# Mutating a nanobody against a putative Bacteroidota nucleotidyltransferase

The target, a putative nucleotidyltransferase from Bacteroidota: MEIINIHTKTLERLCQKYSVKRMYVFGSVTTPLFTQESDLDFLIDFDDKLDFATYANNFFLLQEELSNLFHRKIDLITEKSLRNPYLIESINASKKMIYGSE

The starting binder, a 125-residue nanobody: QVQLQESGGGLVQAGGSLRLSCAASGRTSSLVAYGWFRQAPGKEREFVAAIVVKIDLTKYVDSVKGRFTISRDNSKNTVYLEMNSLKPEDTAVYYCGAIRKFSSDYENDGKYDYWGQGTQVTVSS

Here is the predicted structure of the unmutated complex.
Amino acid sequence: MEIINIHTKTLERLCQKYSVKRMYVFGSVTTPLFTQESDLDFLIDFDDKLDFATYANNFFLLQEELSNLFHRKIDLITEKSLRNPYLIESINASKKMIYGSE
Amino acid sequence: QVQLQESGGGLVQAGGSLRLSCAASGRTSSLVAYGWFRQAPGKEREFVAAIVVKIDLTKYVDSVKGRFTISRDNSKNTVYLEMNSLKPEDTAVYYCGAIRKFSSDYENDGKYDYWGQGTQVTVSS
């Protein structure tokens, strides 16, 4: 979690820029097993009123900016794309909100 | 570097169903979105549906909403168009296109980098 906390202001700015309503981290970054080689896993939900094109553009631009910020592989997932109940359960068990509110 | 192959077209009576497949091969990891287009004789190719594959975000032309469903199987690099409640007006050659870089002008067939050969769908009255 330290790598996330260092960048709190930048992450807030990115969420505002790309109309992200909520952002979580999950997986290894939330555990003592996190290393310099570990991926960063983000779960997001965009503003409900984005049209198709804006939603898609913002997703790809945000993914690129997160990769540039952290200099490592970024796994960016939207809440609306989750279908697999086992993946949902795993994410919910470890996720921590870093931007936004319920 | 990407090849697209459509399949699943054919002759069906009005009210029937077909499922089209678009199999992608080659350097498919660069692709971010797929679109289905169709062209009736004497008409320009028109947008039908699109999917942004990583986030399963979909869009449909109004005339097919509720009847057609675009979906994907990432394990097979295949995009589908499930067509239900078919009408004679749906008769066309259906084309699958793919994009390396998403564009807000995704309904414009000029924005697509790769195309298949098309598959004929004929809906009889």

The site is mostly helical and centers on the target's aromatic F52, Y55, F59 and F60, with A53, T54, A56, N57 and Q63 among them. Nearby lie D75, L76 and T78 on strands, helical S81 and loop residue R83. The binder meets it through V32 in CDR1, V52, K54, I55, L57 and K59 in CDR2, and F102 and Y106 in CDR3. Numbering is sequential along each chain, without an antibody scheme.

All structures and binding outcomes here are computed predictions, not measurements. Each round mutates the best design so far, called the template, and is compared with it.

## Round 1: V32W, I55M, T58N

The binder's V32 rests on target F60, its I55 lies against target Y55, F59 and T78, and its T58 grazes target F52. In silico, changing all three lowers affinity sharply, so the template stays. The variant cannot be placed reliably on the target. Bulky tryptophan or the loss of isoleucine's shape could be responsible, but the effects cannot be separated.

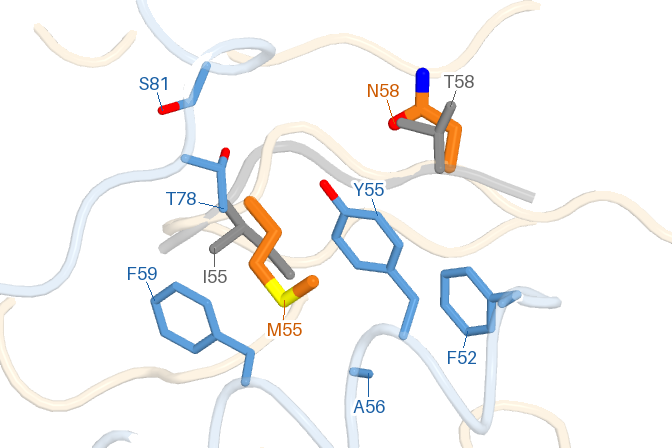
I55M and T58N near target F52, Y55, F59 and T78, with old side chains gray, new ones orange and target residues blue. Each close-up shows one of several predicted models, with close polar atoms joined by dashes; some don't hold up in repeat predictions, and the text doesn't count them.

## Round 2: S104M

In CDR3, the binder's S104 only brushes target A53 and N57. The S104M variant is predicted to bind better and becomes the template. Methionine settles against both residues, probably because its long nonpolar side chain covers helix surface that serine is too short to reach.

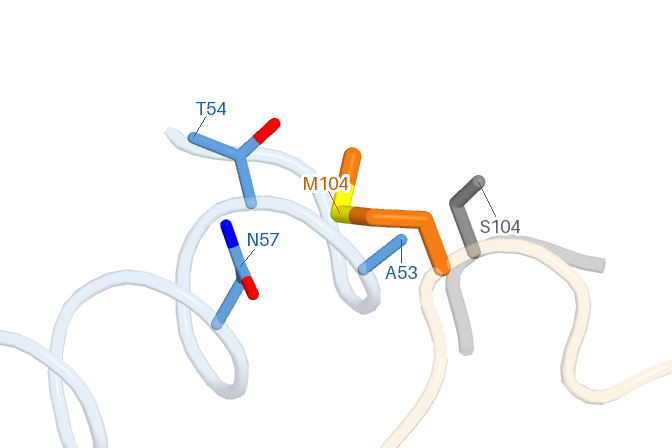
S104M with target A53, T54 and N57.

## Round 3: A50T

The binder's A50, in CDR2, makes slight contact with target F52. The prediction marks A50T as strongly affinity-reducing, and it is dropped. No dependable bound structure emerges. Threonine adds a branch and a hydroxyl, and there may be too little room for them beside the aromatic ring.

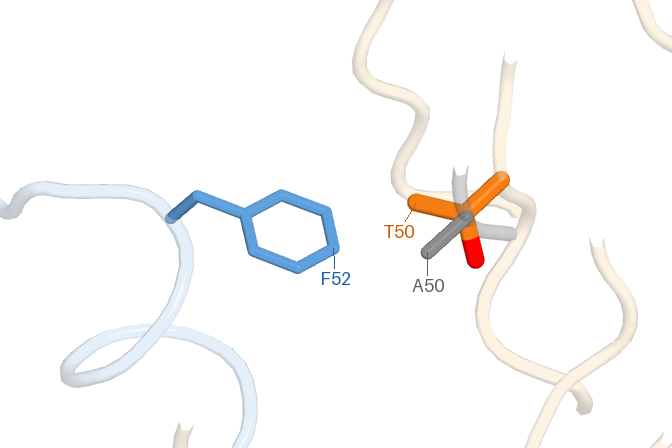
A50T beside target F52.

## Round 4: M104P

The binder's M104 leans on target A53 and N57. M104P is flagged for a predicted loss of affinity, so methionine stays. Proline hardly reaches either residue. Its side chain curls back onto the backbone, which likely gives up the surface methionine covers and may also constrain the loop.

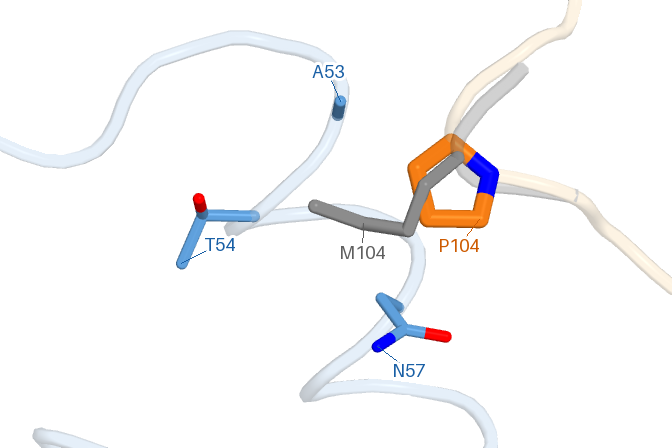
M104P with target A53, T54 and N57.

## Round 5: L57F

The binder's L57, in CDR2, nestles against target F52, Y55 and A56. The L57F variant is expected to bind far less tightly than the template and is set aside. Its position on the target is uncertain. An aromatic patch does not always welcome another ring, and rigid phenylalanine may be too broad for a space that fits leucine.

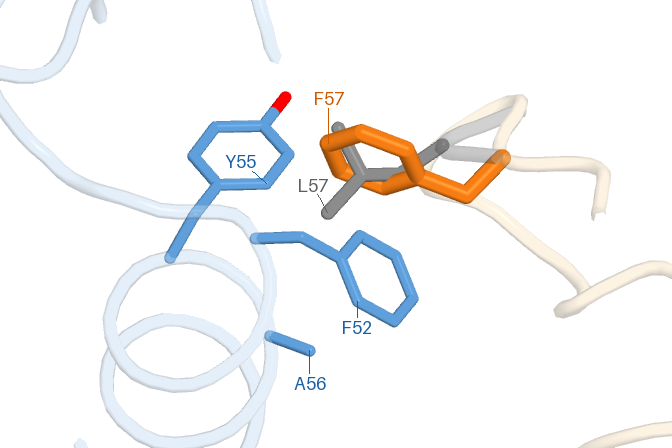
L57F with target F52, Y55 and A56.

## Round 6: V52W

The binder's V52, also in CDR2, touches target F52 and F60. Computed affinity falls steeply with V52W, and the template is unchanged. No credible complex is found. Valine already reaches both rings, so the much larger tryptophan probably crowds them.

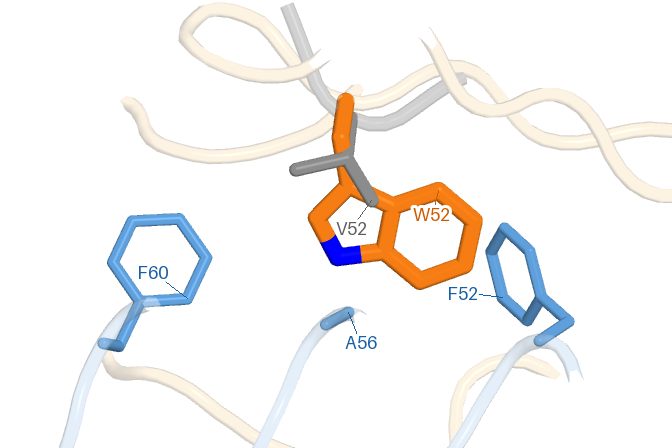
V52W laid onto the earlier design's pose, with target F52, A56 and F60.

## Round 7: V52T

The same binder valine, in contact with target F52 and F60, now becomes threonine. This variant is predicted to bind much worse, so valine stays. Again the binding mode is unresolved. Threonine has nearly valine's shape but swaps a methyl for a hydroxyl, which is costly to bury without a hydrogen-bond partner. Together, the two substitutions suggest a need for both small size and nonpolar character.

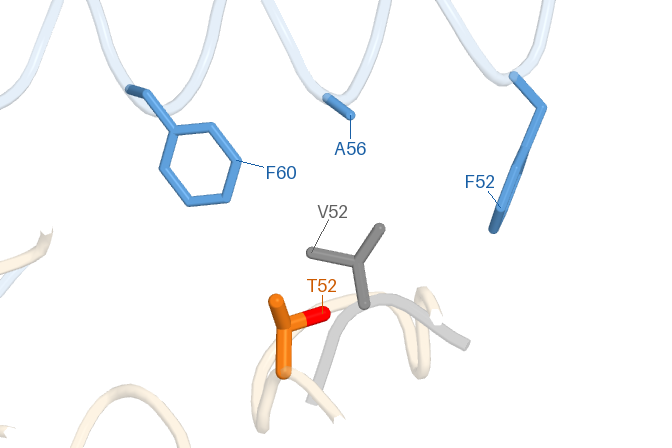
V52T with target F52, A56 and F60.

## Round 8: M104L

Leucine replaces the binder's M104, which lies along target A53 and N57. The mutation is predicted to be affinity-reducing and is not kept. Leucine still meets both residues, so the contacts alone do not explain the loss. Methionine's longer, unbranched chain may follow this surface more closely.

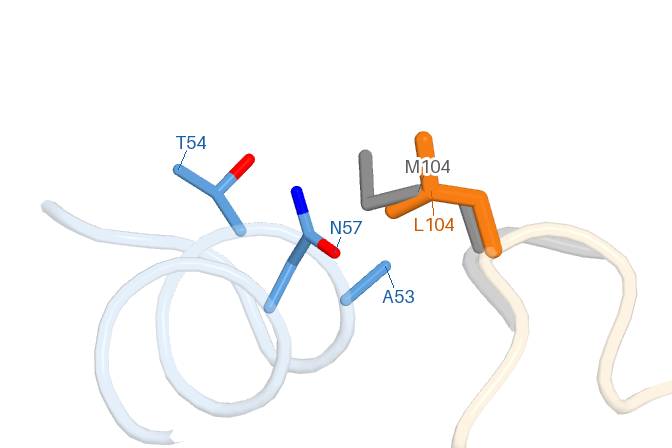
M104L with target A53, T54 and N57.

## Round 9: V53P

The binder's V53 sits within CDR2 but has no consistent target contact. V53P registers a predicted gain in affinity and joins M104 in the template. Proline does not engage the target either, yet its neighbors gain contacts: binder I55 reaches target A56, and binder D56 meets target S81. By restricting the backbone, proline may hold the loop in a shape that suits the site.

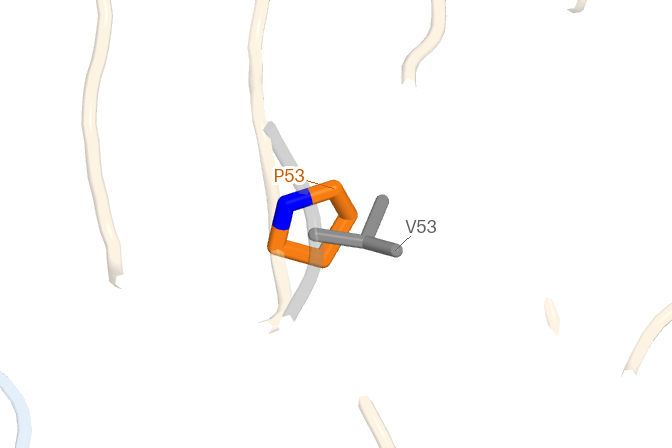
V53P, with no target residue close enough to be drawn.

## Round 10: K54E, D56Q, M104N

In the current template, binder K54 lies against target F59 and forms a salt bridge with target D75. Binder D56 touches target S81 and forms a salt bridge with target R83, while binder M104 covers target A53, T54 and N57. The triple variant is expected to bind far more weakly and is discarded.

Both salt bridges disappear. Binder E54 keeps target F59 and hydrogen-bonds to target Q63, and binder Q56 keeps target S81. Binder N104 keeps target A53 and hydrogen-bonds to target N57, but loses target T54. The new hydrogen bonds apparently do not repay the lost charge pairing and nonpolar cover, though each mutation's share is unknown.

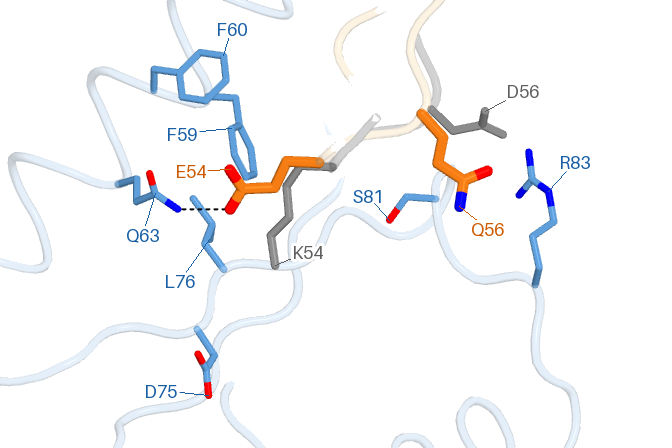
K54E and D56Q with target residues including F59, Q63, D75, S81 and R83.

## Round 11: A33L

The binder's A33, in CDR1, has no regular contact with the target. In silico, the A33L variant's affinity is on par with the template's, and alanine is retained. Leucine reaches target F52, but binder F102 loses that same residue, and binder I55 and D56 lose target A56 and S81, respectively. The new contact seems to be offset by those it disturbs.

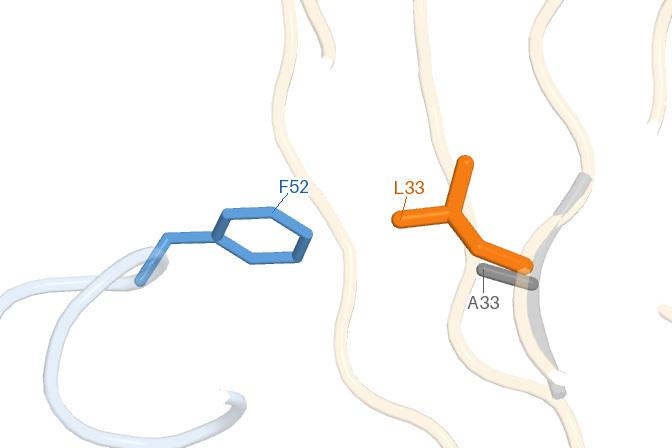
A33L beside target F52.

## Round 12: I55V, T58P, F102L

The binder's I55 touches target Y55, A56, F59 and T78, and its T58 skims target F52. Its F102 spreads across target F52, A53, A56, N57 and F60. The combined variant is predicted to bind much worse, leaving the template in place. It has no trustworthy docked arrangement. Shrinking two central hydrophobic side chains could leave gaps, and proline could distort CDR2, but none is tested alone.

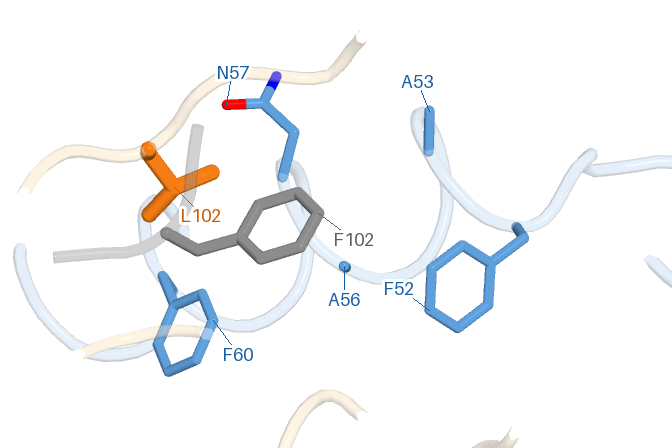
F102L with target F52, A53, A56, N57 and F60.

## Round 13: V32L, M104G, N108G

Binder V32 contacts target F60, binder M104 contacts target A53, T54 and N57, and binder N108 in CDR3 has no steady partner on the target. The set is predicted to reduce affinity and is not carried forward.

Binder L32 keeps target F60, G104 only grazes target A53 and N57, and G108 still makes no lasting contact. The backbone of binder S103 and binder Y106 both gain hydrogen bonds to target N57, and Y106 also meets target A56. Meanwhile, binder I55, D56 and F102 lose target A56, S81 and F52, respectively. Removing methionine plausibly contributes, given the single substitutions there, and two glycines may loosen CDR3.

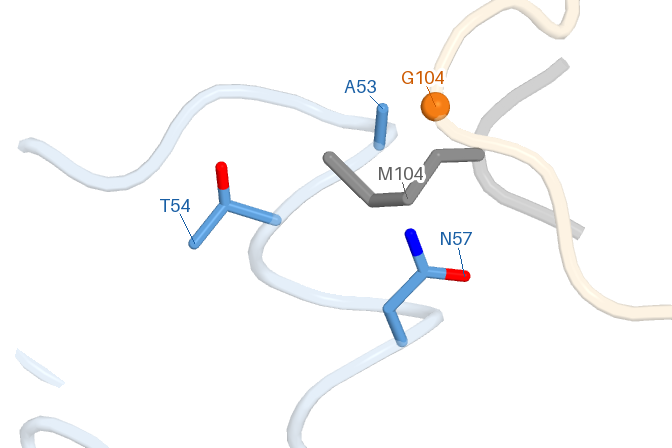
M104G with target A53, T54 and N57.

## Round 14: R100K

The binder's R100, in CDR3, makes no persistent target contact. R100K is predicted to leave affinity about unchanged, so arginine stays. Lysine also remains clear of the target. Keeping the positive charge at a position outside the interface probably alters little.

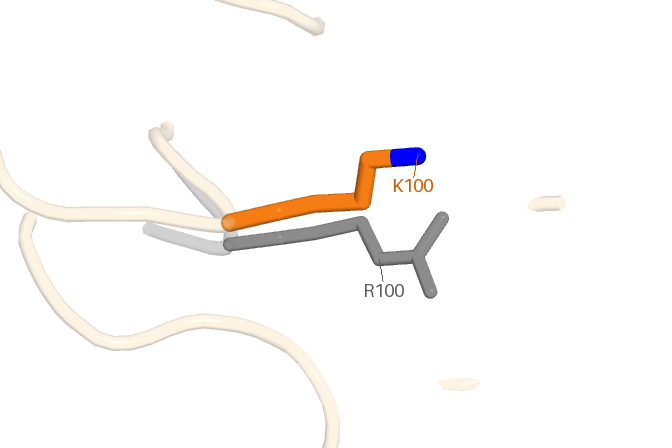
R100K, with no target residue near enough to be drawn.

## Round 15: I99M, D105E, N108D

The binder's I99, D105 and N108 all belong to CDR3, and none holds a steady contact with the target. The triple variant is expected to bind more tightly and becomes the template. The new residues make no steady contacts either, so the contacts offer no explanation. Loop shape or the added negative charge could matter, but no single mutation can be credited.

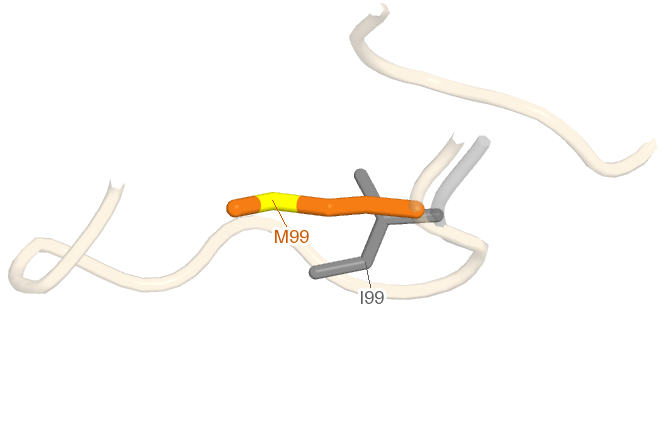
I99M, with no target residue close enough to be drawn.

## Round 16: L57M, K59I, F102K

Binder L57 sits against target F52, Y55 and A56, and binder K59 against target F52. Binder F102 spans target F52, A53, A56, N57 and F60. Computed affinity drops sharply for this combination, and it is dropped. The variant finds no well-defined placement. Putting charged lysine on a largely nonpolar patch is a plausible cause, although the two CDR2 mutations may also contribute.

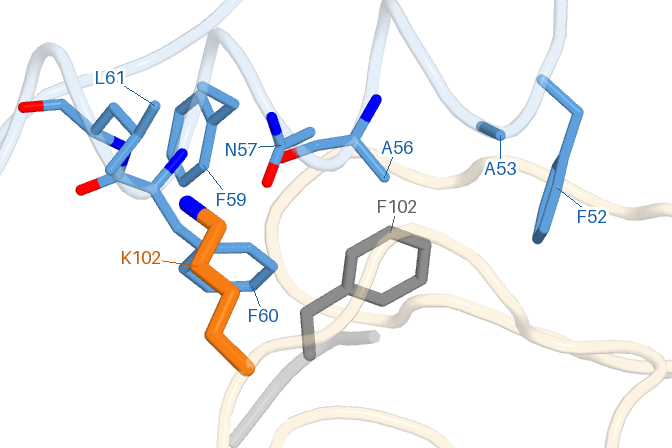
F102K laid onto the earlier design's pose, with target residues including F52, A53, A56, N57 and F60.

## Round 17: A50T

A50T returns on the current template, where binder A50 now sits firmly against target F52. The variant is predicted to bind much worse, and alanine stays. As in round 3, no reliable complex results, suggesting that the intervening mutations have not made room for threonine.

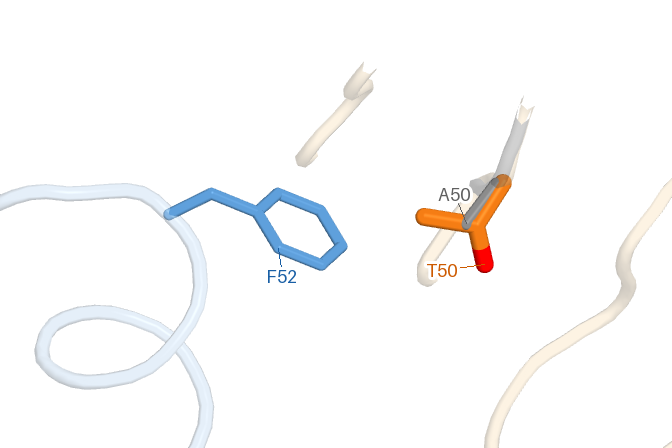
A50T laid onto the earlier design's pose, beside target F52.

## Round 18: A50I

The binder's A50, next to target F52, now becomes isoleucine. The prediction labels this mutation strongly affinity-reducing, and it is not adopted. Its bound arrangement is also uncertain. Since nonpolar isoleucine fares poorly just as polar threonine does, their shared bulk and branching near the backbone are a likelier problem than polarity.

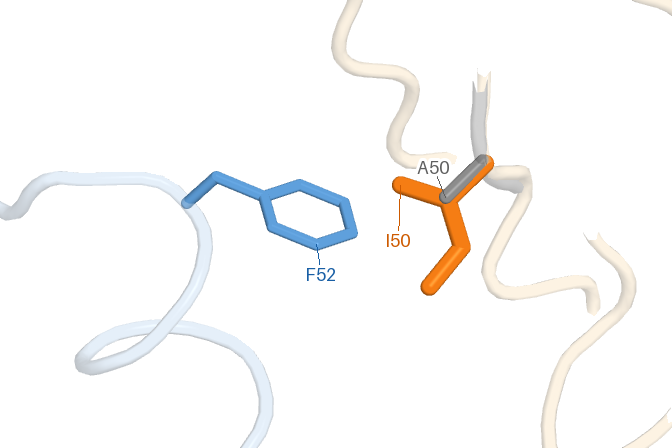
A50I laid onto the earlier design's pose, beside target F52.

## Round 19: L57P

The binder's L57 contacts target F52, Y55 and A56. L57P carries a predicted affinity loss, so leucine remains. Proline keeps target F52 and Y55 but loses A56, while binder I55 and D56 lose target A56 and S81, respectively. It likely underfills the space and shifts CDR2. The loss is milder than with phenylalanine, consistent with a snug site that tolerates a gap better than extra bulk.

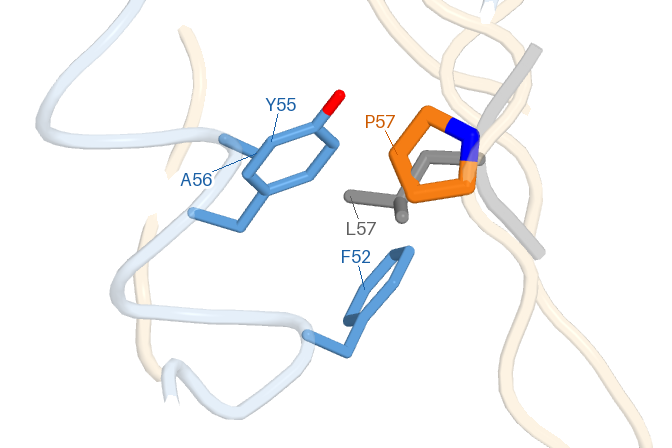
L57P with target F52, Y55 and A56.

## The final design

The best design overall is the round 15 template, carrying V53P, I99M, S104M, D105E and N108D. It is predicted to bind far better than the starting nanobody, with a confidently modelled interface.

Its sequence: QVQLQESGGGLVQAGGSLRLSCAASGRTSSLVAYGWFRQAPGKEREFVAAIVPKIDLTKYVDSVKGRFTISRDNSKNTVYLEMNSLKPEDTAVYYCGAMRKFSMEYEDDGKYDYWGQGTQVTVSS

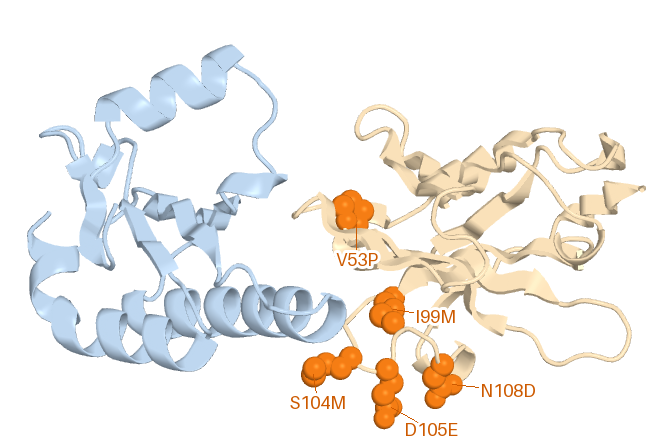
The whole final complex, with the target pale blue, the binder pale orange and side chains that differ from the start as orange spheres.

## What this target wants from a binder

The predictions favor closely fitted nonpolar side chains against target F52, Y55, F59 and F60. On the binder, that means tiny alanine at 50, small nonpolar valine at 52 and leucine at 57. Binder V32, I55 and F102 also carry the interface, with K59 and Y106 adjoining target F52, although V32, I55, K59 and F102 are changed only in combinations and Y106 is never changed.

Over target A53, T54 and N57, the predictions favor long, flexible methionine at binder position 104. At the edge, they support keeping binder D56 opposite target R83 and, more tentatively, binder K54 against target F59, since its salt bridge to target D75 is absent from the final model. Positions without direct contacts matter too: proline is favored at binder 53, as are M99, E105 and D108 as a group.

The predictions argue against added bulk at binder 50, 52 and 57, a hydroxyl at 52, proline at 57 or 104, and new contacts that come at the expense of existing ones.